Scientist: The surface this binder covers, on uroporphyrinogen-III synthase from Wolinella succinogenes, is made largely of loops and the ends of helices. The binder is a 92-residue miniprotein.

Target: MPKIYFIGSKPCEGLESLIVSSIIHLSPPLSLEGIDALILTSKNALIALDQITPEWKKIPAWVIGEACEGEVKKQGGIVAFVSSDGHGKGFFEEIKEPLRGKRVFYARAKHILSGVGEKLQKEGIEVQEAILYENRPILLEASLKPPKGSILIFTAPSAYDHFLMSFDWEESYEAIAIGKTTLAAFKEGVRAHLAPRVSLEACVQKAKELANRA

Starting binder: QDDPDQARLRYRAFRAARAIIIRLRDGNLNGEEQSEIMRELAQELAEDLDEDEAVIGGEDFLKEFFGIDLDMSEEDLDRIEEEYQRRYEEAQ

Backbone model:
């Protein structure tokens, strides 16, 4: 029976796991002096900011989603705005006019897809940014390399990239992607499989089906 | 000059968004089914980026984040993809 591995940032219950990624909170020098509004797009940004200074709590926060809203409130901050859950015109479009004339601080990840800070700057809004967290690879010892023929579950593009920083790819590996974003990260020639749904359960079911093929 | 990891992220995300256009153009889908396809992509991207789904998954998601209109020609999509790819290759 080929071994099944979960490749990610946390152990997966019931599967052998390789931890190839970790969210690291950063502590850059920063000042919130004169800031009128905070933009928070992730709880990790807030957690990292709170480790640096309590002054953020006095500044109204413009947040995305219930998770960020809840964390701001739990930590004793002020919520000025909560974006819709993806059913509106988008965060940038919702905030650009209310933020016009304000001095904005954007607490962000090192690598982002969203261009909200850049878009606000193009609208003439003063934006200061701090990189407060990042998803870093964890380099693993060669003895942990999955055997040939192993089935590898990836739930994020970065997990695939970080795996390759520790281990050469074996042609016989079977790679399961949780969704199309992860599938798109696989290099040409990878024996790739797409889960039927965007869920870990679907990935595990697919992996078990592959393992039972002789 | 982009950070290599940032350029790679943008290029891969664009390719993933482009890959779902075929599914979104399927004439047998209703609006709820199209929304679910978009939400799945947004959910996956949000998980990898640790960003809330709302930043990525708005009603004009493809337009807002990638400059894609659903009715674009393949030539237009090729041109956009080539620019993302060029930035990725330059950042290496």
């Amino acid at each position: 029976m080929p071994k099944i591995y979960f490749i990610g940032s946390k152990p997966c219950e019931g599967l052998e796991s390789l931890i190839v990624s970790s969210i690291i909170h950063l502590s850059p020098p920063l000042s919130l002096e004169g800031i009128d509004a905070l933009i928070l797009t992730s709880k990790n940004a807030l957690i990292a900011l709170d480790q640096i200074t309590p002054e953020w709590k006095k500044i109204p926060a413009w947040v995305i989603g219930e998770a960020c809203e809840g964390e701001v409130k739990k930590q004793g901050g002020i919520v000025a705005f909560v974006s819709s859950d993806g059913h509106g015109k988008g965060f940038f479009e919702e905030i650009k006019e209310p933020l016009r004339g304000k001095r904005v601080f954007y607490a962000r990840a090192k690598h982002i897809l969203s261009g909200v800070g850049e878009k606000l700057q193009k609208e003439g809004i003063e934006v200061q940014e701090a990189i407060l967290y990042e998803n870093r690879p964890i380099l693993l010892e060669a003895s942990l390399k999955p055997p040939k023929g192993s089935i590898l579950i990836f739930t994020a593009p970065s997990a695939y990239d970080h795996f390759l920083m520790s281990f050469d790819w074996e042609e016989s590996y079977e790679a399961i992607a949780i969704g199309k974003t992860t599938l798109a990260a696989f290099k040409e020639g990878v024996r790739a499989h797409l889960a039927p749904r965007v869920s870990l359960e679907a990935c595990v079911q697919k992996a078990k089906e592959l393992a039972n093929r002789a | 000059q982009d950070d290599p990891d940032q350029a790679r992220l943008r290029y891969r995300a664009f390719r993933a968004a482009r890959a779902i256009i075929i599914r979104l153009r399927d004439g047998n889908l209703n609006g709820e089914e199209q929304s679910e396809i978009m939400r799945e992509l947004a959910q996956e991207l949000a998980e990898d980026l640790d960003e809330d789904e709302a930043v990525i998954g708005g009603e004009d998601f493809l337009k807002e984040f990638f400059g894609i209109d659903l009715d674009m020609s393949e030539e237009d999509l090729d041109r956009i993809e080539e620019e993302y790819q060029r930035r990725y290759e330059e950042a290496q």

Colleague: The structures and binding effects, however plausible, are all predictions rather than measurements. Each variant is built on the incumbent, the best design so far, and compared with it. Mutations are always in the binder, and the residues they contact are the target's.

Scientist: The first variant changes aspartate 48 to serine, aspartate 50 to threonine and glutamate 59 to aspartate. Asp48 rests on Ala156 and Pro157 and hydrogen-bonds to Ser158. Asp50 bonds to Ser42, Asn44 and Tyr133, while Glu59 has no stable partner. What is the consequence for binding?

Colleague: It is predicted to weaken. Ser48 only grazes the target and Thr50 loses steady contact. The hydrogen bonds probably depend on the carboxylates, though the three mutations can't be separated.

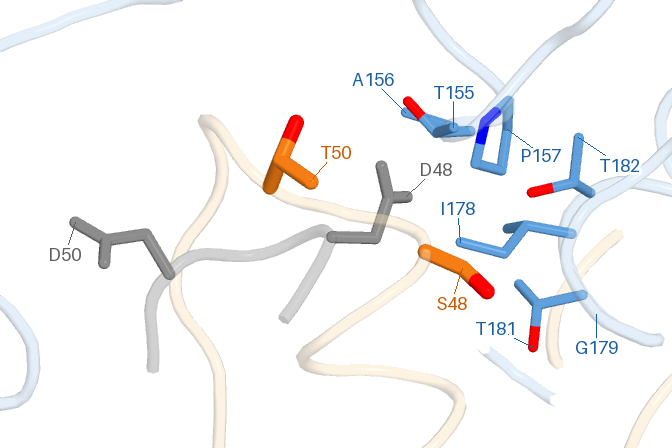
Aspartate 48 to serine and aspartate 50 to threonine near target Thr155 to Pro157 and Thr181, with the old binder laid onto the new pose, old side chains gray, new ones orange and target residues blue. The close-ups each come from a single predicted structure, whose polar contacts are dashed; the text goes by what most predictions agree on, which may be fewer bonds.

Scientist: Is binding lost with aspartate 5 to isoleucine and glutamate 53 to phenylalanine? Asp5, in the first helix, lies against His111, and Glu53, in a loop, touches nothing consistently.

Colleague: No, a gain is predicted, and this becomes the incumbent. Ile5 stays against His111 and Phe53 reaches Leu113. Nonpolar side chains may suit that ring and leucine better than acids, which are costly to strip of water. Either mutation could be responsible.

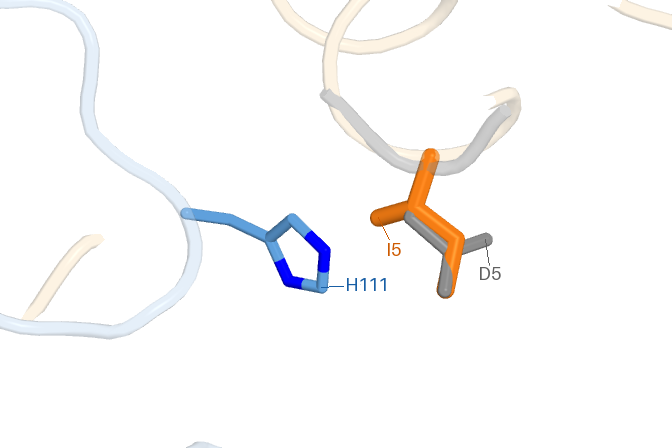
Aspartate 5 to isoleucine beside target His111.

Scientist: Should I expect a boost from glutamate 40 to aspartate with aspartate 48 to asparagine? In the second helix, Glu40 meets Val198 and Asp48 bonds to Ser158.

Colleague: No, expect a steep decline. The model can't place the binder reliably, so there are no new contacts to read. Ser158 is near the start of a helix, where exposed backbone NH groups welcome a negative charge. Neutral asparagine may serve poorly there, but shortening residue 40 could also matter.

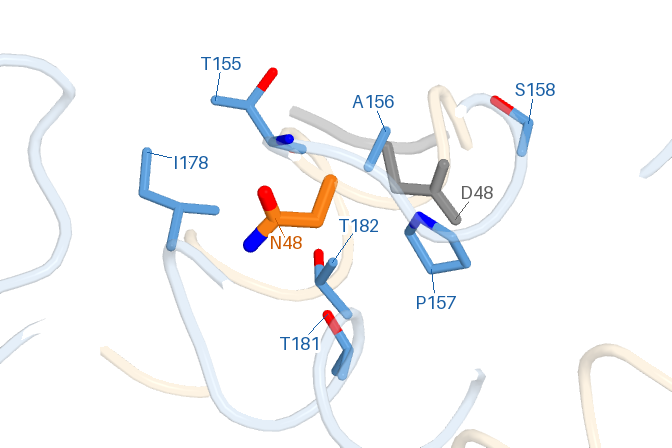
Aspartate 48 to asparagine with target Thr155 to Ser158, Thr181 and Thr182.

Scientist: What would you expect from arginine 10 to asparagine, alanine 54 to proline and valine 55 to asparagine? Arg10 brushes Ile112 and Leu113, Ala54 has no steady contact in the incumbent, and Val55 leans on Asp85.

Colleague: Binding is predicted to be stronger, so these join Ile5 and Phe53 in the new incumbent. Pro54 settles against Ile64, Asn55 pairs backbone to backbone with Gly86, and Asn10 only skims Ile112. Binder Leu49 gains a backbone bond to Tyr133, although binder Ala13 and Leu45 leave Leu113 and Thr181, respectively. Proline may stiffen the loop in a useful shape, but its share isn't isolated.

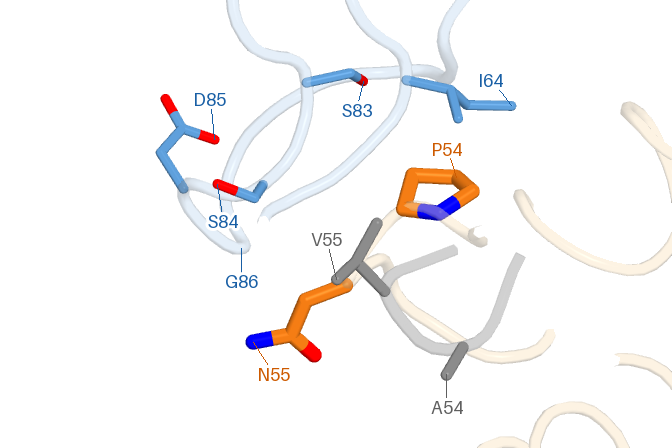
Alanine 54 to proline and valine 55 to asparagine near target Ile64, Asp85 and Gly86.

Scientist: What do phenylalanine 53 to tyrosine and glutamate 64 to aspartate do? Phe53 now only brushes Ile64 and Gly65. The binder's Glu64 lies on Gly90 and Phe91 and bonds to Lys119 and the backbone of Phe91 and Phe92.

Colleague: Modelled binding becomes weaker. Asp64 keeps Gly90 and Lys119 but loses both phenylalanines, presumably because it is too short. Tyr53 remains marginal, and binder Glu51 loses Ile112 and Leu113.

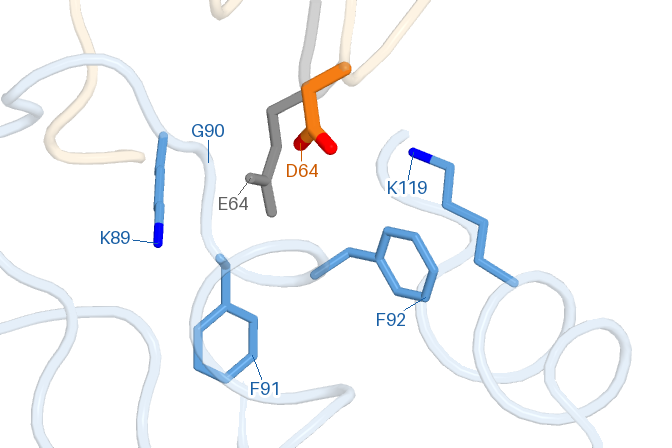
Glutamate 64 to aspartate beside target Lys89 to Phe92 and Lys119.

Scientist: Does binding suffer with isoleucine 5 to glutamine, again with phenylalanine 53 to tyrosine? Ile5 sits on His111, and Phe53 is at the fringe of Ile64 and Gly65.

Colleague: Yes, it is predicted to decline. Gln5 still meets His111, but binder Leu9 no longer does, and binder Asp50 and Glu51 lose Ile23 and Thr41, respectively. Both variants with Tyr53 fare worse in the predictions, though its faint contacts offer no explanation.

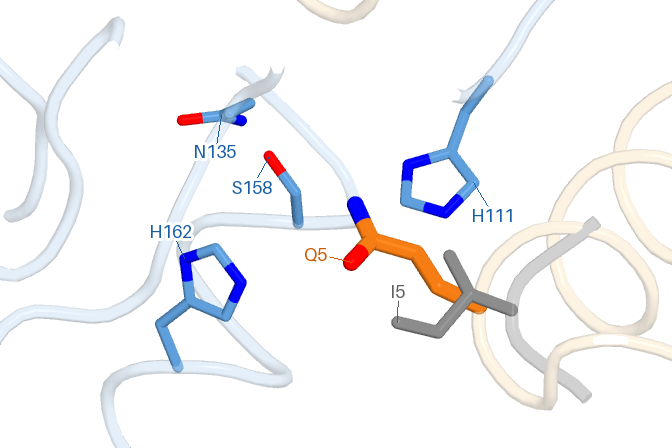
Isoleucine 5 to glutamine with target His111, Asn135, Ser158 and His162.

Scientist: Would glutamate 47 to leucine and isoleucine 56 to serine boost binding? Glu47 grazes Ser9, Thr155 and Ala156, and Ile56 covers Gly90.

Colleague: No, expect a large drop, with no trustworthy binding arrangement. Serine may be too small to cover the glycine, or leucine may fit badly in polar surroundings.

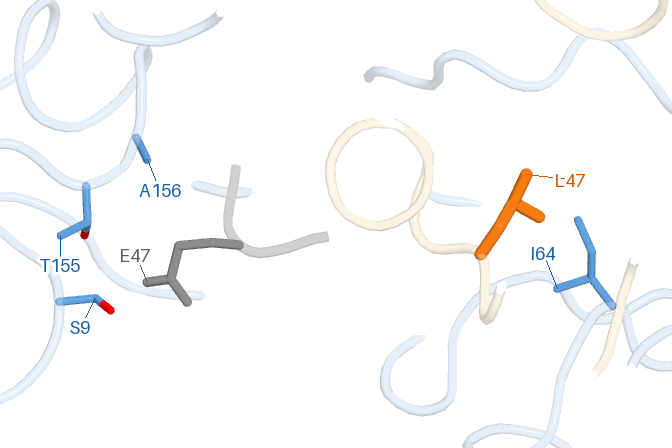
Glutamate 47 to leucine, laid onto the earlier design's pose, near target Ser9, Thr155 and Ala156.

Scientist: What about isoleucine 20 to valine, aspartate 52 to glutamate and isoleucine 56 to methionine? Ile20 has no regular partner and Ile56 covers Gly90. Asp52 pairs with the backbone of Thr41, nestles by Ile64 and Gly65, and bonds to the backbone from Glu66 to Cys68.

Colleague: Expect roughly unchanged binding, so the incumbent stays. Glu52 and Met56 reproduce the old contacts, and Val20 stays clear. Those sites seem to accept similar chemistry in another shape.

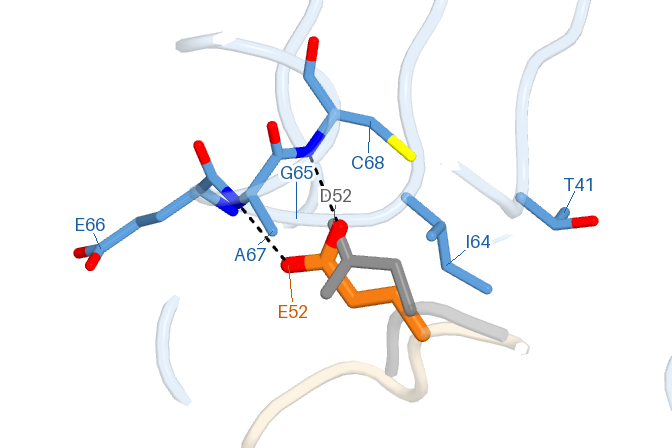
Aspartate 52 to glutamate with target Thr41 and Ile64 to Cys68.

Scientist: What follows from alanine 16 to isoleucine, leucine 41 to glutamate and phenylalanine 65 to glutamine? Ala16 touches Thr181, Leu41 just skims it, and Phe65 presses on Leu113 and Ser114.

Colleague: Predicted binding becomes much weaker, and the binder shifts. Ile16 still touches Thr181, Glu41 brushes it and Lys180, and Gln65 makes only glancing contact. Binder Glu44 loses a bond to Thr181, and binder Leu45 leaves Leu113. Crowding at Thr181 and poorer cover for Leu113 are both plausible causes.

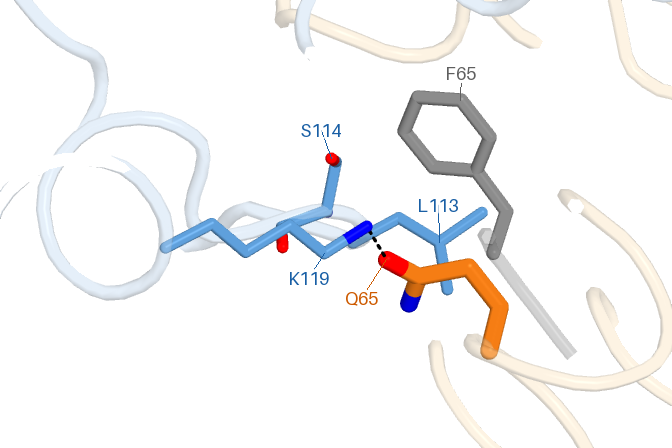
Phenylalanine 65 to glutamine near target Leu113, Ser114 and Lys119, with the old binder laid onto the new pose.

Scientist: Is binding lost with leucine 9 to tyrosine, arginine 23 to serine and leucine 45 to phenylalanine? Leu9 contacts His111 and Ile112, Arg23 grazes Lys180, and Leu45 meets Leu113.

Colleague: Yes, it falls sharply in the prediction. Ser23 gains a hydrogen bond to Lys180 and Phe45 adds Thr181, but Tyr9 abandons its old partners for Leu113. Two new rings may crowd that leucine.

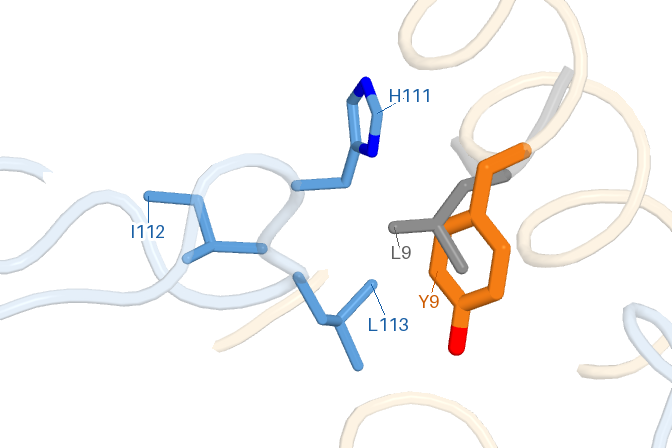
Leucine 9 to tyrosine beside target His111, Ile112 and Leu113.

Scientist: Should I expect a boost from arginine 23 to serine, leucine 45 to phenylalanine and phenylalanine 65 to glutamine? The first starts near Lys180, and the others on Leu113.

Colleague: No, expect a decline. Ser23 and Phe45 make the same new contacts, but Gln65 hardly reaches the target. Binder Leu49, Glu51 and Asp52 each lose hydrogen bonding, suggesting that the loop sits less well.

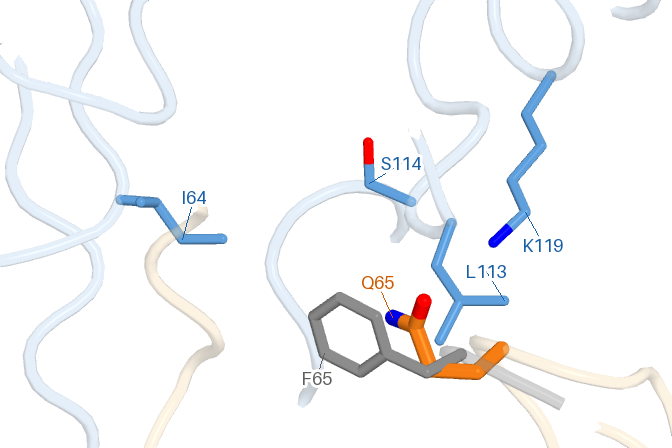
Phenylalanine 65 to glutamine with target Ile64, Leu113, Ser114 and Lys119.

Scientist: What would you expect with isoleucine 5 to leucine and leucine 49 to methionine? Ile5 lies on His111, while Leu49 meets Leu113 and bonds through its backbone to Tyr133.

Colleague: Expect weaker binding, most likely. Leu5 keeps His111. Met49 touches Ile112 and Leu113 but loses the Tyr133 bond, so its longer side chain may displace the backbone. Position 5 could contribute too.

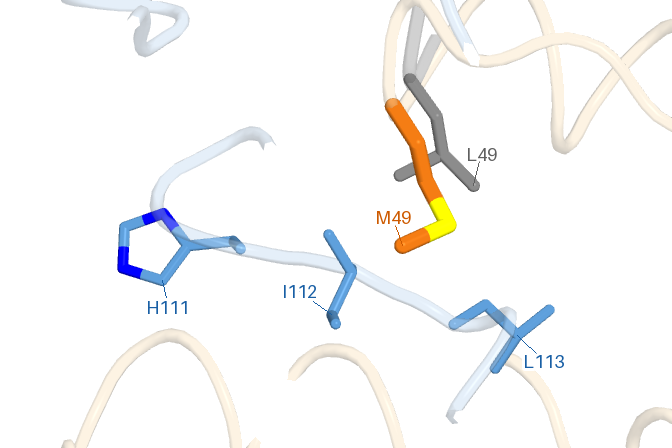
Leucine 49 to methionine beside target His111, Ile112 and Leu113.

Scientist: What is the effect of combining leucine 9 to tyrosine, leucine 45 to phenylalanine and phenylalanine 65 to glutamine? The original residues together span His111 to Ser114.

Colleague: Binding is predicted to weaken. All three replacements contact Leu113, but position 9 gives up His111 and Ile112, and binder Leu49 and Asp52 lose bonds to Tyr133 and Ala67, respectively. Contacts gained elsewhere apparently don't compensate. Every variant with Phe45 fares worse, though none tests it alone.

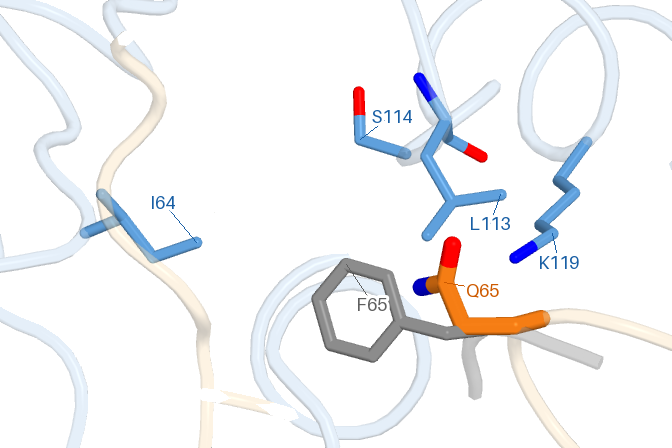
Phenylalanine 65 to glutamine near target Leu113 and Ser114, with Ile64 and Lys119 also drawn.

Scientist: Do we lose binding with leucine 41 to glutamate, aspartate 52 to glutamate and isoleucine 56 to methionine? Leu41 skims Thr181, Asp52 holds Thr41 and Ile64 to Cys68, and Ile56 covers Gly90.

Colleague: Yes, computed binding declines. Glu52 and Met56 keep their contacts and were tolerated alongside Val20, which points toward Glu41. It only brushes Lys180 and Thr181, and binder Glu44 again loses a bond to Thr181. The added charge may unsettle that neighboring acid.

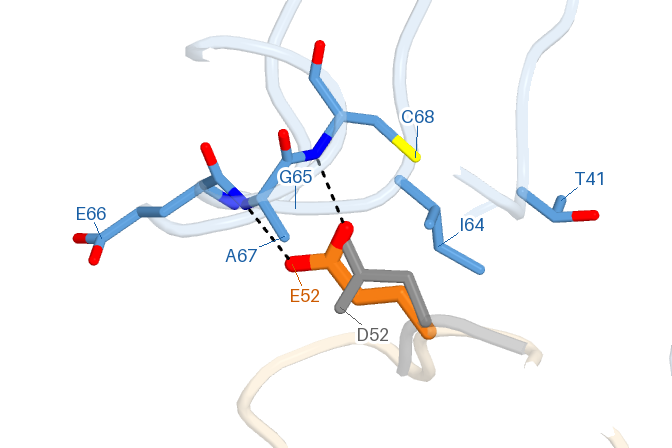
Aspartate 52 to glutamate beside target Thr41 and Ile64 to Cys68.

Scientist: Is a boost likely from arginine 23 to serine, leucine 41 to glutamate and aspartate 52 to glutamate? Arg23 and Leu41 graze Lys180 and Thr181, respectively, and Asp52 bonds to Thr41 and Glu66 to Cys68.

Colleague: No, expect a decline. Glu52 keeps those bonds, while Ser23 and Glu41 scarcely touch Lys180. Binder Glu44 loses the same Thr181 bond, as in every variant with Glu41, which supports the earlier inference.

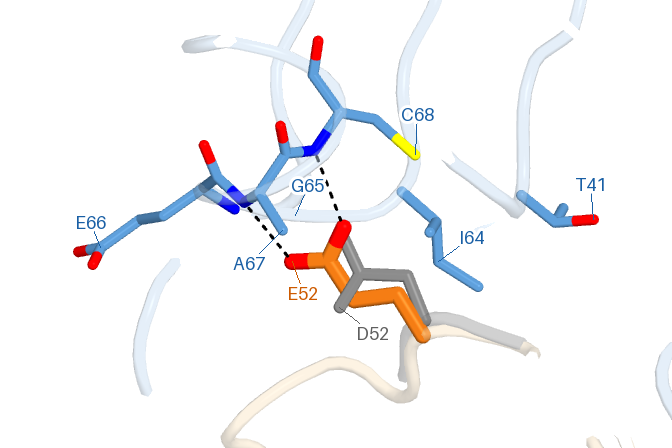
Aspartate 52 to glutamate with target Thr41, Glu66, Ala67 and Cys68.

Scientist: What would you expect from leucine 49 to isoleucine and phenylalanine 65 to threonine? Both contact Leu113, with Leu49 also bonding to Tyr133 and Phe65 touching Ser114.

Colleague: Expect much weaker binding. The binder adopts a different pose in which neither new residue holds a contact. Both branch close to the backbone, which may cost reach and helix stability.

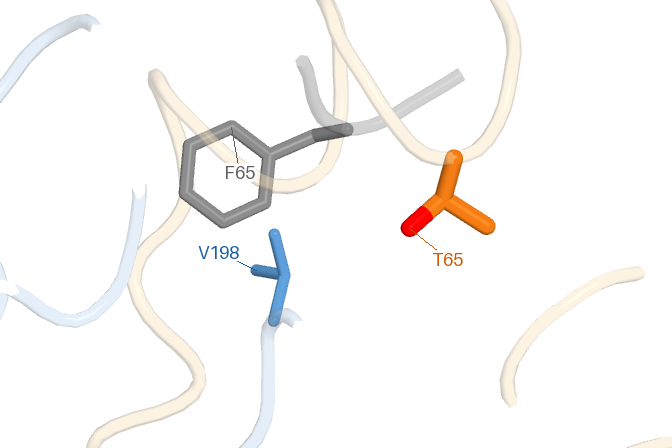
Phenylalanine 65 to threonine, with the old binder laid onto the new pose and target Val198 drawn.

Scientist: Which design is best overall?

Colleague: The fourth variant, carrying Ile5, Asn10, Phe53, Pro54 and Asn55. It is predicted to bind far better than the start, with a confidently modelled interface.

Final binder: QDDPIQARLNYRAFRAARAIIIRLRDGNLNGEEQSEIMRELAQELAEDLDEDFPNIGGEDFLKEFFGIDLDMSEEDLDRIEEEYQRRYEEAQ

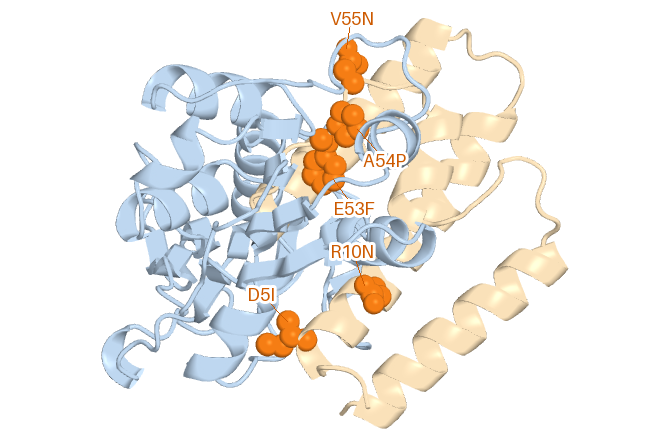
The whole final complex, with the target pale blue, the binder pale orange and side chains that differ from the start as orange spheres.

Scientist: So what does this target want from a binder?

Colleague: The predictions favor acids where the target offers backbone NH groups and polar side chains. That means binder Glu44 at Lys180 to Thr182, Asp48 at Ser158, Asp50 at Ser42 and Asn44, either acid at 52 for Glu66 to Cys68, and a full-length Glu64 for Phe91 and Phe92. Binder Arg8 and Arg12 form salt bridges with Asp161, though neither they nor Glu44 were varied.

They also favor nonpolar cover for the target's His111 to Leu113, from binder Ile5, Leu9, Leu45, Leu49, Phe65 and Phe66. In the binder's loop, they prefer Phe53, Pro54 and Asn55, with isoleucine or methionine at 56.

They argue against removing the charges at 48 and 50, shortening Glu64, adding an acid at 41, putting rings at 9 and 45, or making 65 polar. Because the mutations always came in groups, advice about any one position remains an inference.